# Fitting a nanobody to an Orf172 domain protein

How can a small protein grip a surface on which charged, polar and oily groups lie side by side? Covering the oily groups releases water, but covering their neighbors breaks hydrogen bonds that the binder has to replace. Here the target is a bacteriophage T5 Orf172 DNA-binding domain-containing protein from Ermolyevavirinae, and the binder is a 114-residue nanobody. All structures and binding outcomes below are computational predictions, and none comes from an assay.

Target sequence: MKTKSNNRDDRVSHMLQWLRASGLFDGLPSTIERAISGYAMHMTRAACTKKYGKVDRSLKYFNTQLSRQRLFATMTMNILCHRLGINSNIGYVYIVSNPAYPGWFKVGAAKDAETRLITYQTSSPFRDFRLEWYMPCTNYKELEKQFHSISGFTHEWVNLPLKEVKEILLTLV

Starting nanobody: QVQLVESGGGLVQVGGSLRLSCVVSGSTSDDHSMGWYRQAPGKRREMVADILYSGRILYAGSVKGRFTISRDNAKKTSYLQMNNVKPEDTGVYYCRLLGERTYWGQGTQVTVSS

Backbone model:
């Protein structure tokens, strides 16, 4: 077990301290989403105040920052839950491709997207699956289910531009 | 500045019909997608229907065959025709436009009563 502190340790400690003060996280998995959302908003408001001296939700900066802070909060919560022994249901949604199927992408979900990519490589004689994109989310199984339930997407592979696949997933998160 | 205004929400009986409209004001690029998303209390926002910038139309499986998305580019309007509505269709319906960035409307409430 490592005892050295680093930036990740500092982020986890800051989030835990804030969550204790806010009461948004009580250690139960059912409170993880509200804790992430609350912390992300807190950090977004702090960043807006630092940059502009005020919080203006109509600015593009606010929305861009909120999306970024939610990503960081989800990643930090995943580390926190792991350290506390809490089953977070935090995992990853991801997009893979293979040069054998140009223009096609596969959307999946897993606890760890890079480990799942290794599994895909065993299904190709050339080990040529590519992880195009992934992000952490608190309900990755439901997001995968929702994506795969889109009419015409009953197969695991979709023939859409990567940008559109990303935007659908970002909208559903 | 781009704004989206939804209308047509309200109370509808199970099995009934409702038509939502979303009017886009302001200047947008020609290459954009328009869609409808919904959120029930305590649930994540979910896709209902989307017209992608490629022209391809997507539906959530739960609404396929019952809902129809369309758009009128001359009027800068997207429509969602909701037929044979069910209690699980209850929620706030948001219009979304994806161009250079994502725009959302304020939402319109749809409540399906038994």
């Amino acid at each position: 077990m490592k005892t050295k502190s680093n930036n990740r340790d500092d982020r986890v400690s800051h989030m835990l301290q804030w969550l204790r003060a806010s009461g948004l996280f009580d250690g139960l998995p059912s409170t993880i989403e509200r804790a992430i959302s609350g912390y992300a908003m807190h950090m977004t408001r702090a960043a807006c105040t630092k940059k502009y001296g005020k919080v203006d939700r109509s600015l593009k900066y606010f929305n861009t920052q909120l999306s970024r802070q939610r990503l960081f909060a989800t990643m930090t919560m995943n580390i926190l839950c792991h350290r506390l022994g809490i089953n977070s249901n935090i995992g990853y949604v991801y997009i893979v491709s293979n040069p054998a199927y140009p223009g096609w992408f596969k959307v999946g979900a897993a606890k760890d997207a890079e480990t799942r990519l290794i599994t895909y490589q065993t299904s190709s004689p050339f080990r040529d699956f590519r992880l195009e994109w992934y992000m952490p989310c608190t309900n990755y199984k439901e997001l995968e289910k929702q994506f795969h339930s889109i009419s015409g997407f009953t197969h695991e592979w979709v023939n859409l531009p990567l940008k559109e696949v990303k935007e659908i997933l970002l909208t559903l998160v | 500045q781009v704004q989206l205004v939804e209308s047509g929400g309200g109370l509808v009986q199970v099995g009934g019909s409702l038509r939502l409209s979303c009017v886009v004001s302001g200047s947008t690029s020609d290459d954009h997608s328009m869609g409808w998303y919904r959120q029930a209390p305590g649930k994540r926002r979910e896709m209902v229907a989307d017209i992608l910038y490629s022209g391809r139309i997507l539906y959530a499986g739960s609404v396929k065959g019952r809902f129809t998305i369309s758009r009128d580019n001359a009027k800068k309007t997207s429509y969602l025709q909701m037929n044979n509505v069910k209690p699980e269709d209850t929620g706030v319906y948001y219009c979304r436009l994806l161009g250079e960035r994502t725009y959302w409307g304020q939402g319109t409430q749809v409540t399906v009563s038994s």

Residues are numbered sequentially along each chain, without an antibody numbering scheme. In the starting model, the nanobody's framework and its CDR2 and CDR3 loops meet the target's C-terminal helix, which bears E164, E167 and T171, and the nearby stretch from S149 to F153. Each candidate is compared with the parent sequence, the most favorable design up to that point.

## Candidate 1: D50→N

The substitution D50→N in CDR2 is predicted to boost binding greatly. The aspartate has no lasting contact with the target, whereas the asparagine rests against target T171. Nearby, binder Y37 gains a hydrogen bond to the T171 backbone, while binder R96 loses its bond to that residue. Binder L52 shifts from target E164 to E167, and binder L98 from E167 to L170.

Asparagine keeps roughly the shape of aspartate without the charge. A likely explanation is that a carboxylate is costly to bury beside an acidic helix, and a neutral amide lets the surfaces settle together. This candidate becomes the parent sequence.

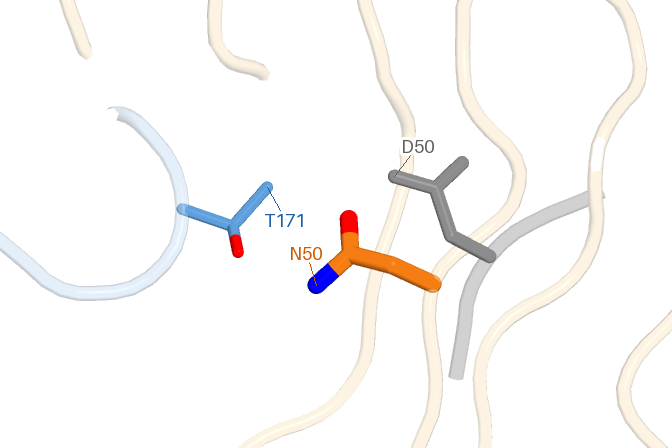
The D50→N substitution beside target T171, with the old side chain in gray, the new one in orange and the target in blue. The close-ups each come from a single predicted structure, whose polar contacts are dashed; the discussion ignores those that don't recur across predictions.

## Candidate 2: D30→E, Y53→F, L58→V

Together, D30→E in CDR1 and Y53→F and L58→V in CDR2 leave predicted binding about the same. Position 30 makes no persistent contact with either acid. At position 53, tyrosine only grazes target E167, and phenylalanine grazes E167 and K163. Leucine 58 lies against the target's hydrophobic I150, F153 and I168, of which the shorter valine retains only I168.

That smaller footprint carries no evident penalty, although opposing effects could be hidden within the group. The parent sequence is retained.

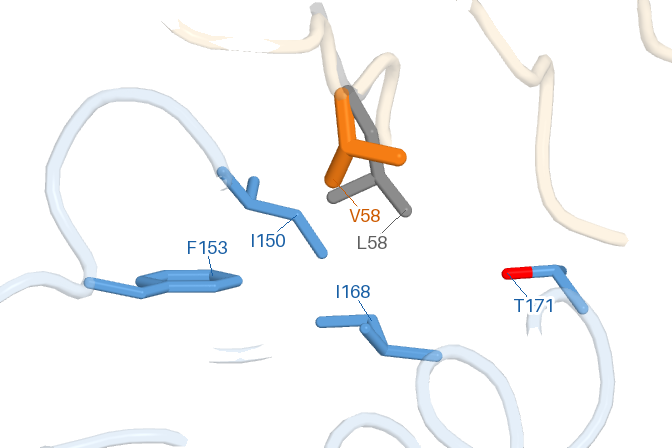
The L58→V substitution with target I150, F153, I168 and T171.

## Candidate 3: S33→I, Y53→T, R101→N

Predicted binding is stronger with S33→I in CDR1, Y53→T in CDR2 and R101→N in CDR3. Serine 33 hardly reaches target T171, but isoleucine lies against both T171 and E167. Threonine 53 turns a glancing contact with target E167 into a close one, with hydrogen bonds that include a backbone interaction. Arginine 101 bonds to target N63 but sits near the positive target R57; asparagine removes that like-charge pairing and bonds to target T64. Binder L98 loses contact with T171.

Added nonpolar contact, better hydrogen bonding and relief of repulsion are all plausible contributors, and this comparison cannot separate them. All three substitutions enter the parent sequence.

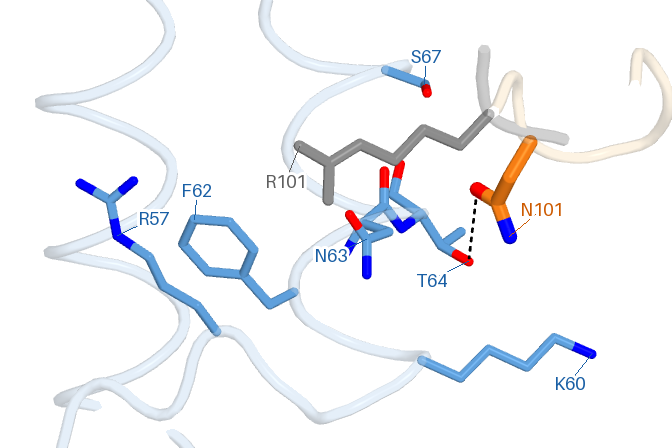
The R101→N substitution with target R57, K60, F62, N63, T64 and S67.

## Candidate 4: S54→T

S54→T in CDR2 is computed to be essentially neutral. Both residues sit against target E164 and hydrogen-bond to it. The shared hydroxyl probably does the useful work, with threonine's extra methyl group finding no new partner. The parent keeps serine.

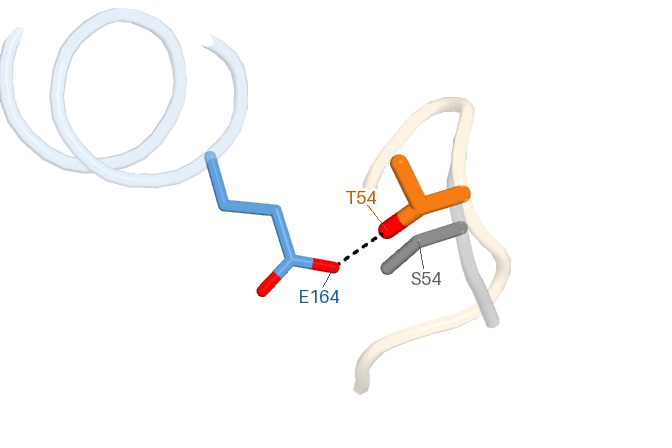
The S54→T substitution beside target E164.

## Candidate 5: N101→T

With N101→T in CDR3, predicted binding hardly moves. Asparagine hydrogen-bonds to target T64, including its backbone, while threonine rests against target N63 and T64 without those bonds. At a polar surface, a hydrogen bond often just replaces one to water, which may explain why the exchange costs so little. Asparagine stays.

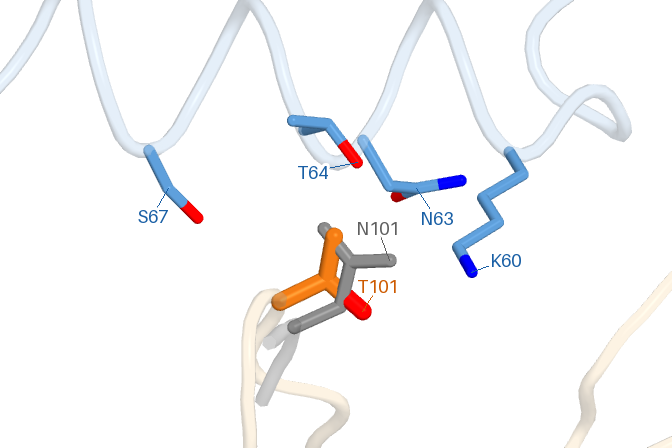
The N101→T substitution with target K60, N63, T64 and S67.

## Candidate 6: Y59→N

Y59→N in CDR2 makes no appreciable difference to predicted binding. Position 59 meets target S151 through a hydrogen bond between the two backbones, and this survives the loss of the ring. A main-chain interaction can be supplied by many amino acids, provided the local fold holds. The parent is unchanged.

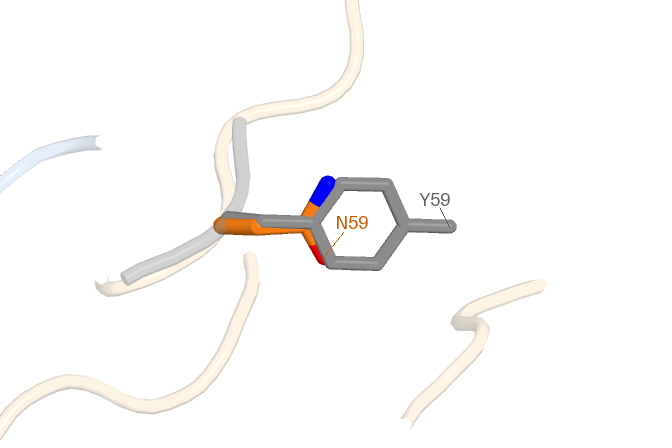
The Y59→N substitution, with no target residue close enough to be drawn.

## Candidate 7: N101→H

The computed effect of N101→H is negligible. Histidine gives up the bonds to target T64, lies against target N63 and hydrogen-bonds to its backbone. Asparagine, threonine and histidine thus fare alike, suggesting that this part of the target accommodates several neutral polar side chains. The parent again keeps asparagine.

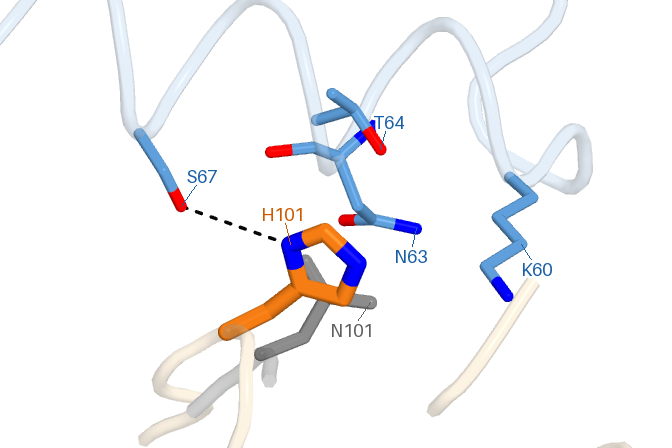
The N101→H substitution with target K60, N63, T64 and S67.

## Candidate 8: T28→I

Predicted binding stays level after T28→I in CDR1. Neither side chain maintains contact with the target, so the added hydrophobic surface has nothing there to cover. A salt bridge appears between binder D31 and target K163 without a discernible benefit, perhaps because water competes well for both charges. The substitution is not carried forward.

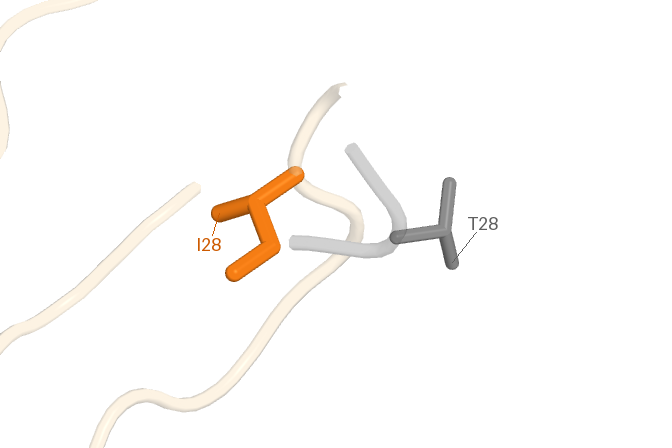
The T28→I substitution, with the old binder laid onto the new pose and no target residue close enough to be drawn.

## Candidate 9: Y103→R

Y103→R in CDR3 is computed to be favorable. Tyrosine forms no stable contact, whereas arginine hydrogen-bonds to target N63, and binder N101 gains contact with target L66. The long, flexible side chain probably delivers a donor where the rigid ring cannot, helping to seat CDR3 against this second helix. Arginine joins the parent sequence.

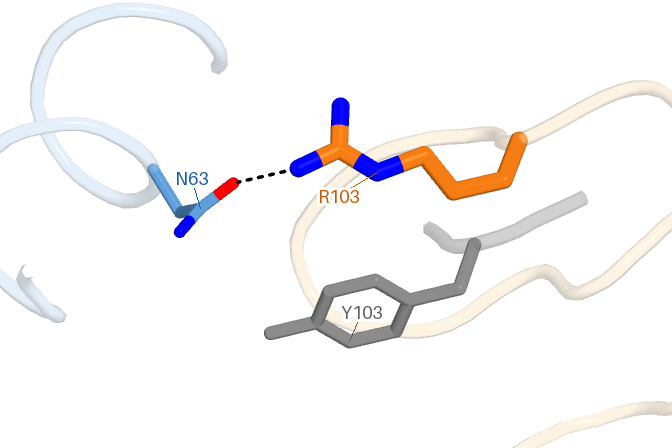
The Y103→R substitution beside target N63.

## Candidate 10: L52→Y

L52→Y in CDR2 is predicted to diminish binding sharply. Leucine lies against target E167. Tyrosine keeps that contact, extends to target I168 and T171, and hydrogen-bonds to T171, while a salt bridge appears between binder R44 and target E33. However, binder R56 loses its close contact with target E164, and binder R96 loses its bonds to the backbone of target L170 and V173.

The ring may be too bulky for this space, making its own contacts by displacing the helix from other partners. A residue can look better connected while the interface as a whole suffers. The parent retains leucine.

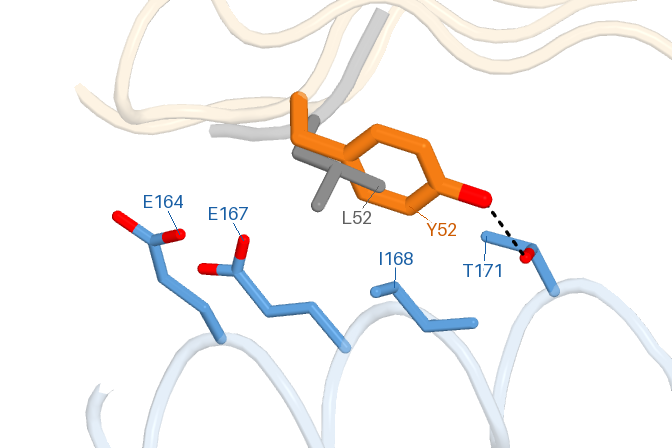
The L52→Y substitution with target E164, E167, I168 and T171.

## Candidate 11: R96→N

Predicted binding is weaker with R96→N in CDR3. Arginine hydrogen-bonds to the backbone of target L170, T171 and V173, while the shorter asparagine holds no contact. Although binder L98 gains contact with T171, binder L58 leaves target F153, and the backbone bonds from binder Y59 and G61 to target S151 and S149 disappear.

The C-terminal end of a helix exposes carbonyl oxygens, which suit a positively charged donor. Arginine probably caps this end and thereby helps position the rest of the interface. It remains in the parent.

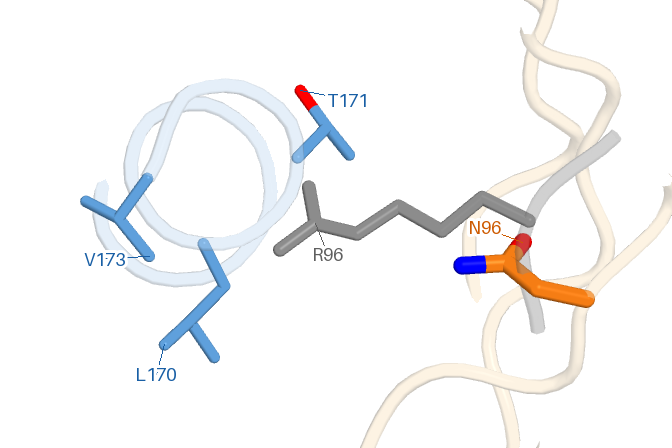
The R96→N substitution with target L170, T171 and V173.

## Candidate 12: I33→S

The reversion I33→S in CDR1 is computed to be unfavorable. Isoleucine fits against target E167 and T171, which serine only brushes. Binder S54, N101 and R103 also lose interactions with target E164, L66 and N63, respectively, and new framework contacts through binder R44 and M47 do not compensate.

This isolates one substitution from candidate 3 and supports a contribution from I33. Glutamate and threonine carry nonpolar carbon as well as polar groups, and isoleucine plausibly covers it. Isoleucine is kept.

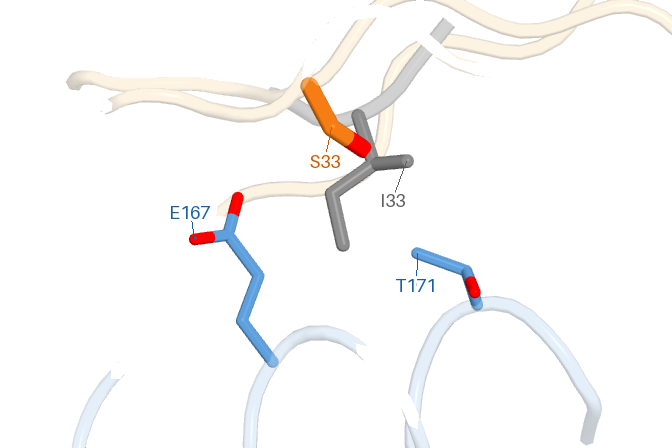
The I33→S substitution with target E167 and T171.

## Candidate 13: Y59→F

Removing a hydroxyl through Y59→F leaves predicted binding much as it is. The main-chain bond to target S151 persists, as it does with asparagine, so the tyrosine hydroxyl appears dispensable. The parent stays the same.

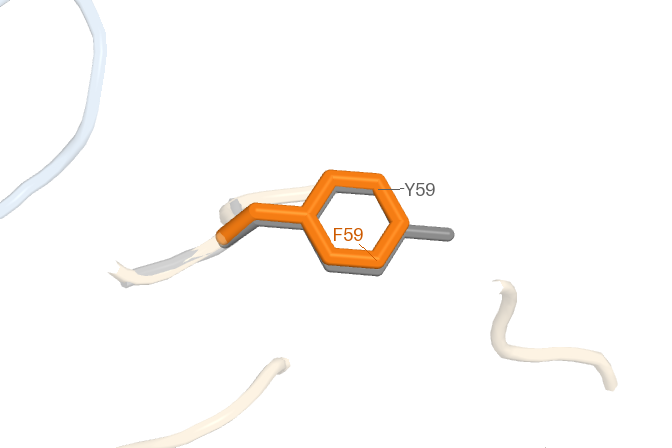
The Y59→F substitution, with no target residue close enough to be drawn.

## Candidate 14: L52→K, N101→S, T102→V

Combining L52→K in CDR2 with N101→S and T102→V in CDR3 makes predicted binding far weaker. Lysine forms a salt bridge with target E167, but binder I33 loses contact with that glutamate, binder T53 loses its hydrogen bonds to it, and binder D31 now sits near its like charge. In the current parent, N101 bonds to the backbone of target N63 and S67 and lies against L66 and S67; serine merely rests against N63. Position 102 goes from no regular contact to grazing N63.

Lysine may disrupt the arrangement around E167, which would fit the sensitivity of position 52 to tyrosine. The CDR3 substitutions could also be responsible, so no single cause can be assigned. None of the three is adopted.

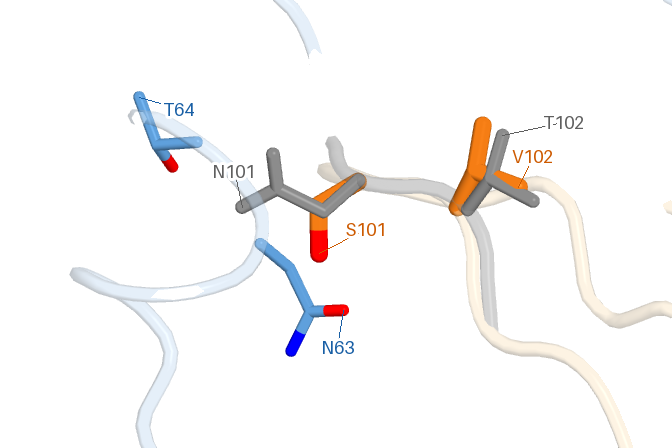
The N101→S and T102→V substitutions near target N63 and T64, with the old binder laid onto the new pose.

## Candidate 15: L98→G

L98→G in CDR3 is predicted to diminish binding. Leucine meets target L170 in a hydrophobic pairing that glycine cannot provide. Binder I33 also loses target T171, binder L58 loses target F153, and binder Y59 loses its backbone bond to target S151. Binder R44 and R103 gain contact with target N139 and N63, respectively.

Lost nonpolar burial and a more flexible loop may together loosen the fit. Leucine stays in the parent.

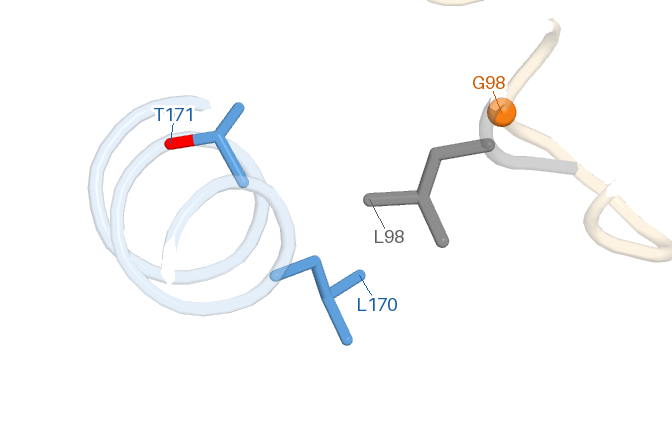
The L98→G substitution with target L170 and T171.

## Candidate 16: Y59→N

Made in the parent that now carries R103, Y59→N is again computed to be neutral. The backbone bond to target S151 is preserved, reinforcing the inference that this position acts through its main chain. Tyrosine is retained.

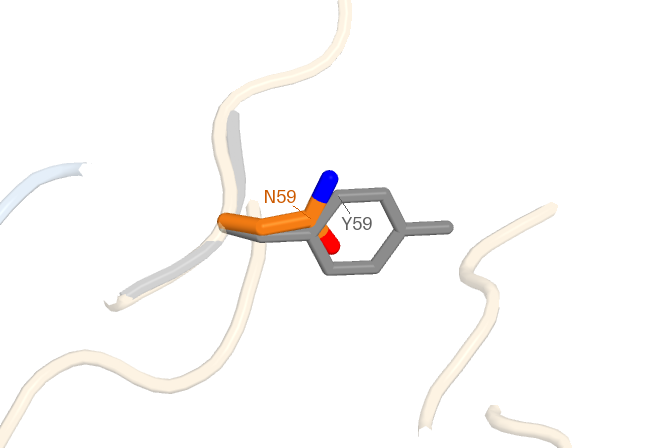
The Y59→N substitution, again with no target residue near enough to be drawn.

## The resulting design

Candidate 9 is the best design overall, carrying S33→I, D50→N, Y53→T, R101→N and Y103→R. Its predicted binding is far stronger than that of the starting nanobody, and its interface is modelled with confidence.

Final nanobody: QVQLVESGGGLVQVGGSLRLSCVVSGSTSDDHIMGWYRQAPGKRREMVANILTSGRILYAGSVKGRFTISRDNAKKTSYLQMNNVKPEDTGVYYCRLLGENTRWGQGTQVTVSS

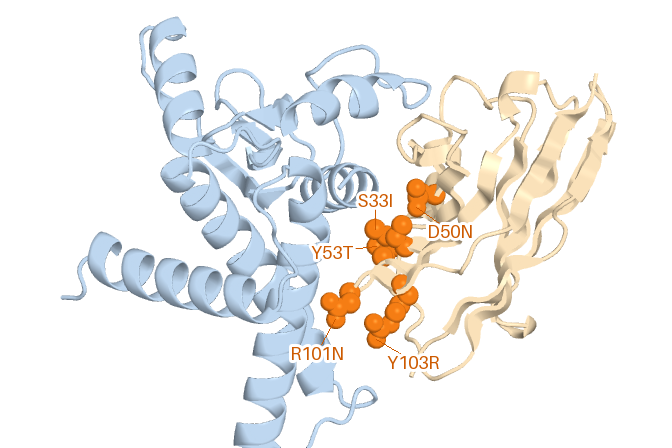
The whole final complex, with the target in pale blue, the binder in pale orange and the side chains that differ from the start as orange spheres.

## What the target asks of a binder

The predictions favor a close fit around the target's C-terminal helix. On the binder, that means neutral asparagine at 50 against target T171, aliphatic side chains at 33 and 52 against E167, leucine at 98 against L170, and arginine at 96 to reach the backbone at the helix end. Small hydroxyl-bearing residues at binder positions 53 and 54 complement target E167 and E164, although the separate contribution of T53 is untested.

On the target's N63 helix, the models favor arginine at binder position 103 and accept several neutral polar residues at 101. At the target's S149 to F153 stretch, binder L58 provides hydrophobic contact, while positions 59 and 61 bond through their backbones, leaving the side chain at 59 free to vary.

The predictions disfavor an acid at binder position 50, a bulky aromatic at 52, and shortened side chains at 33, 96 or 98. Lysine at 52 is suspect, though it appears only in combination. A new hydrogen bond or salt bridge seems worthwhile here only when the surrounding fit is preserved.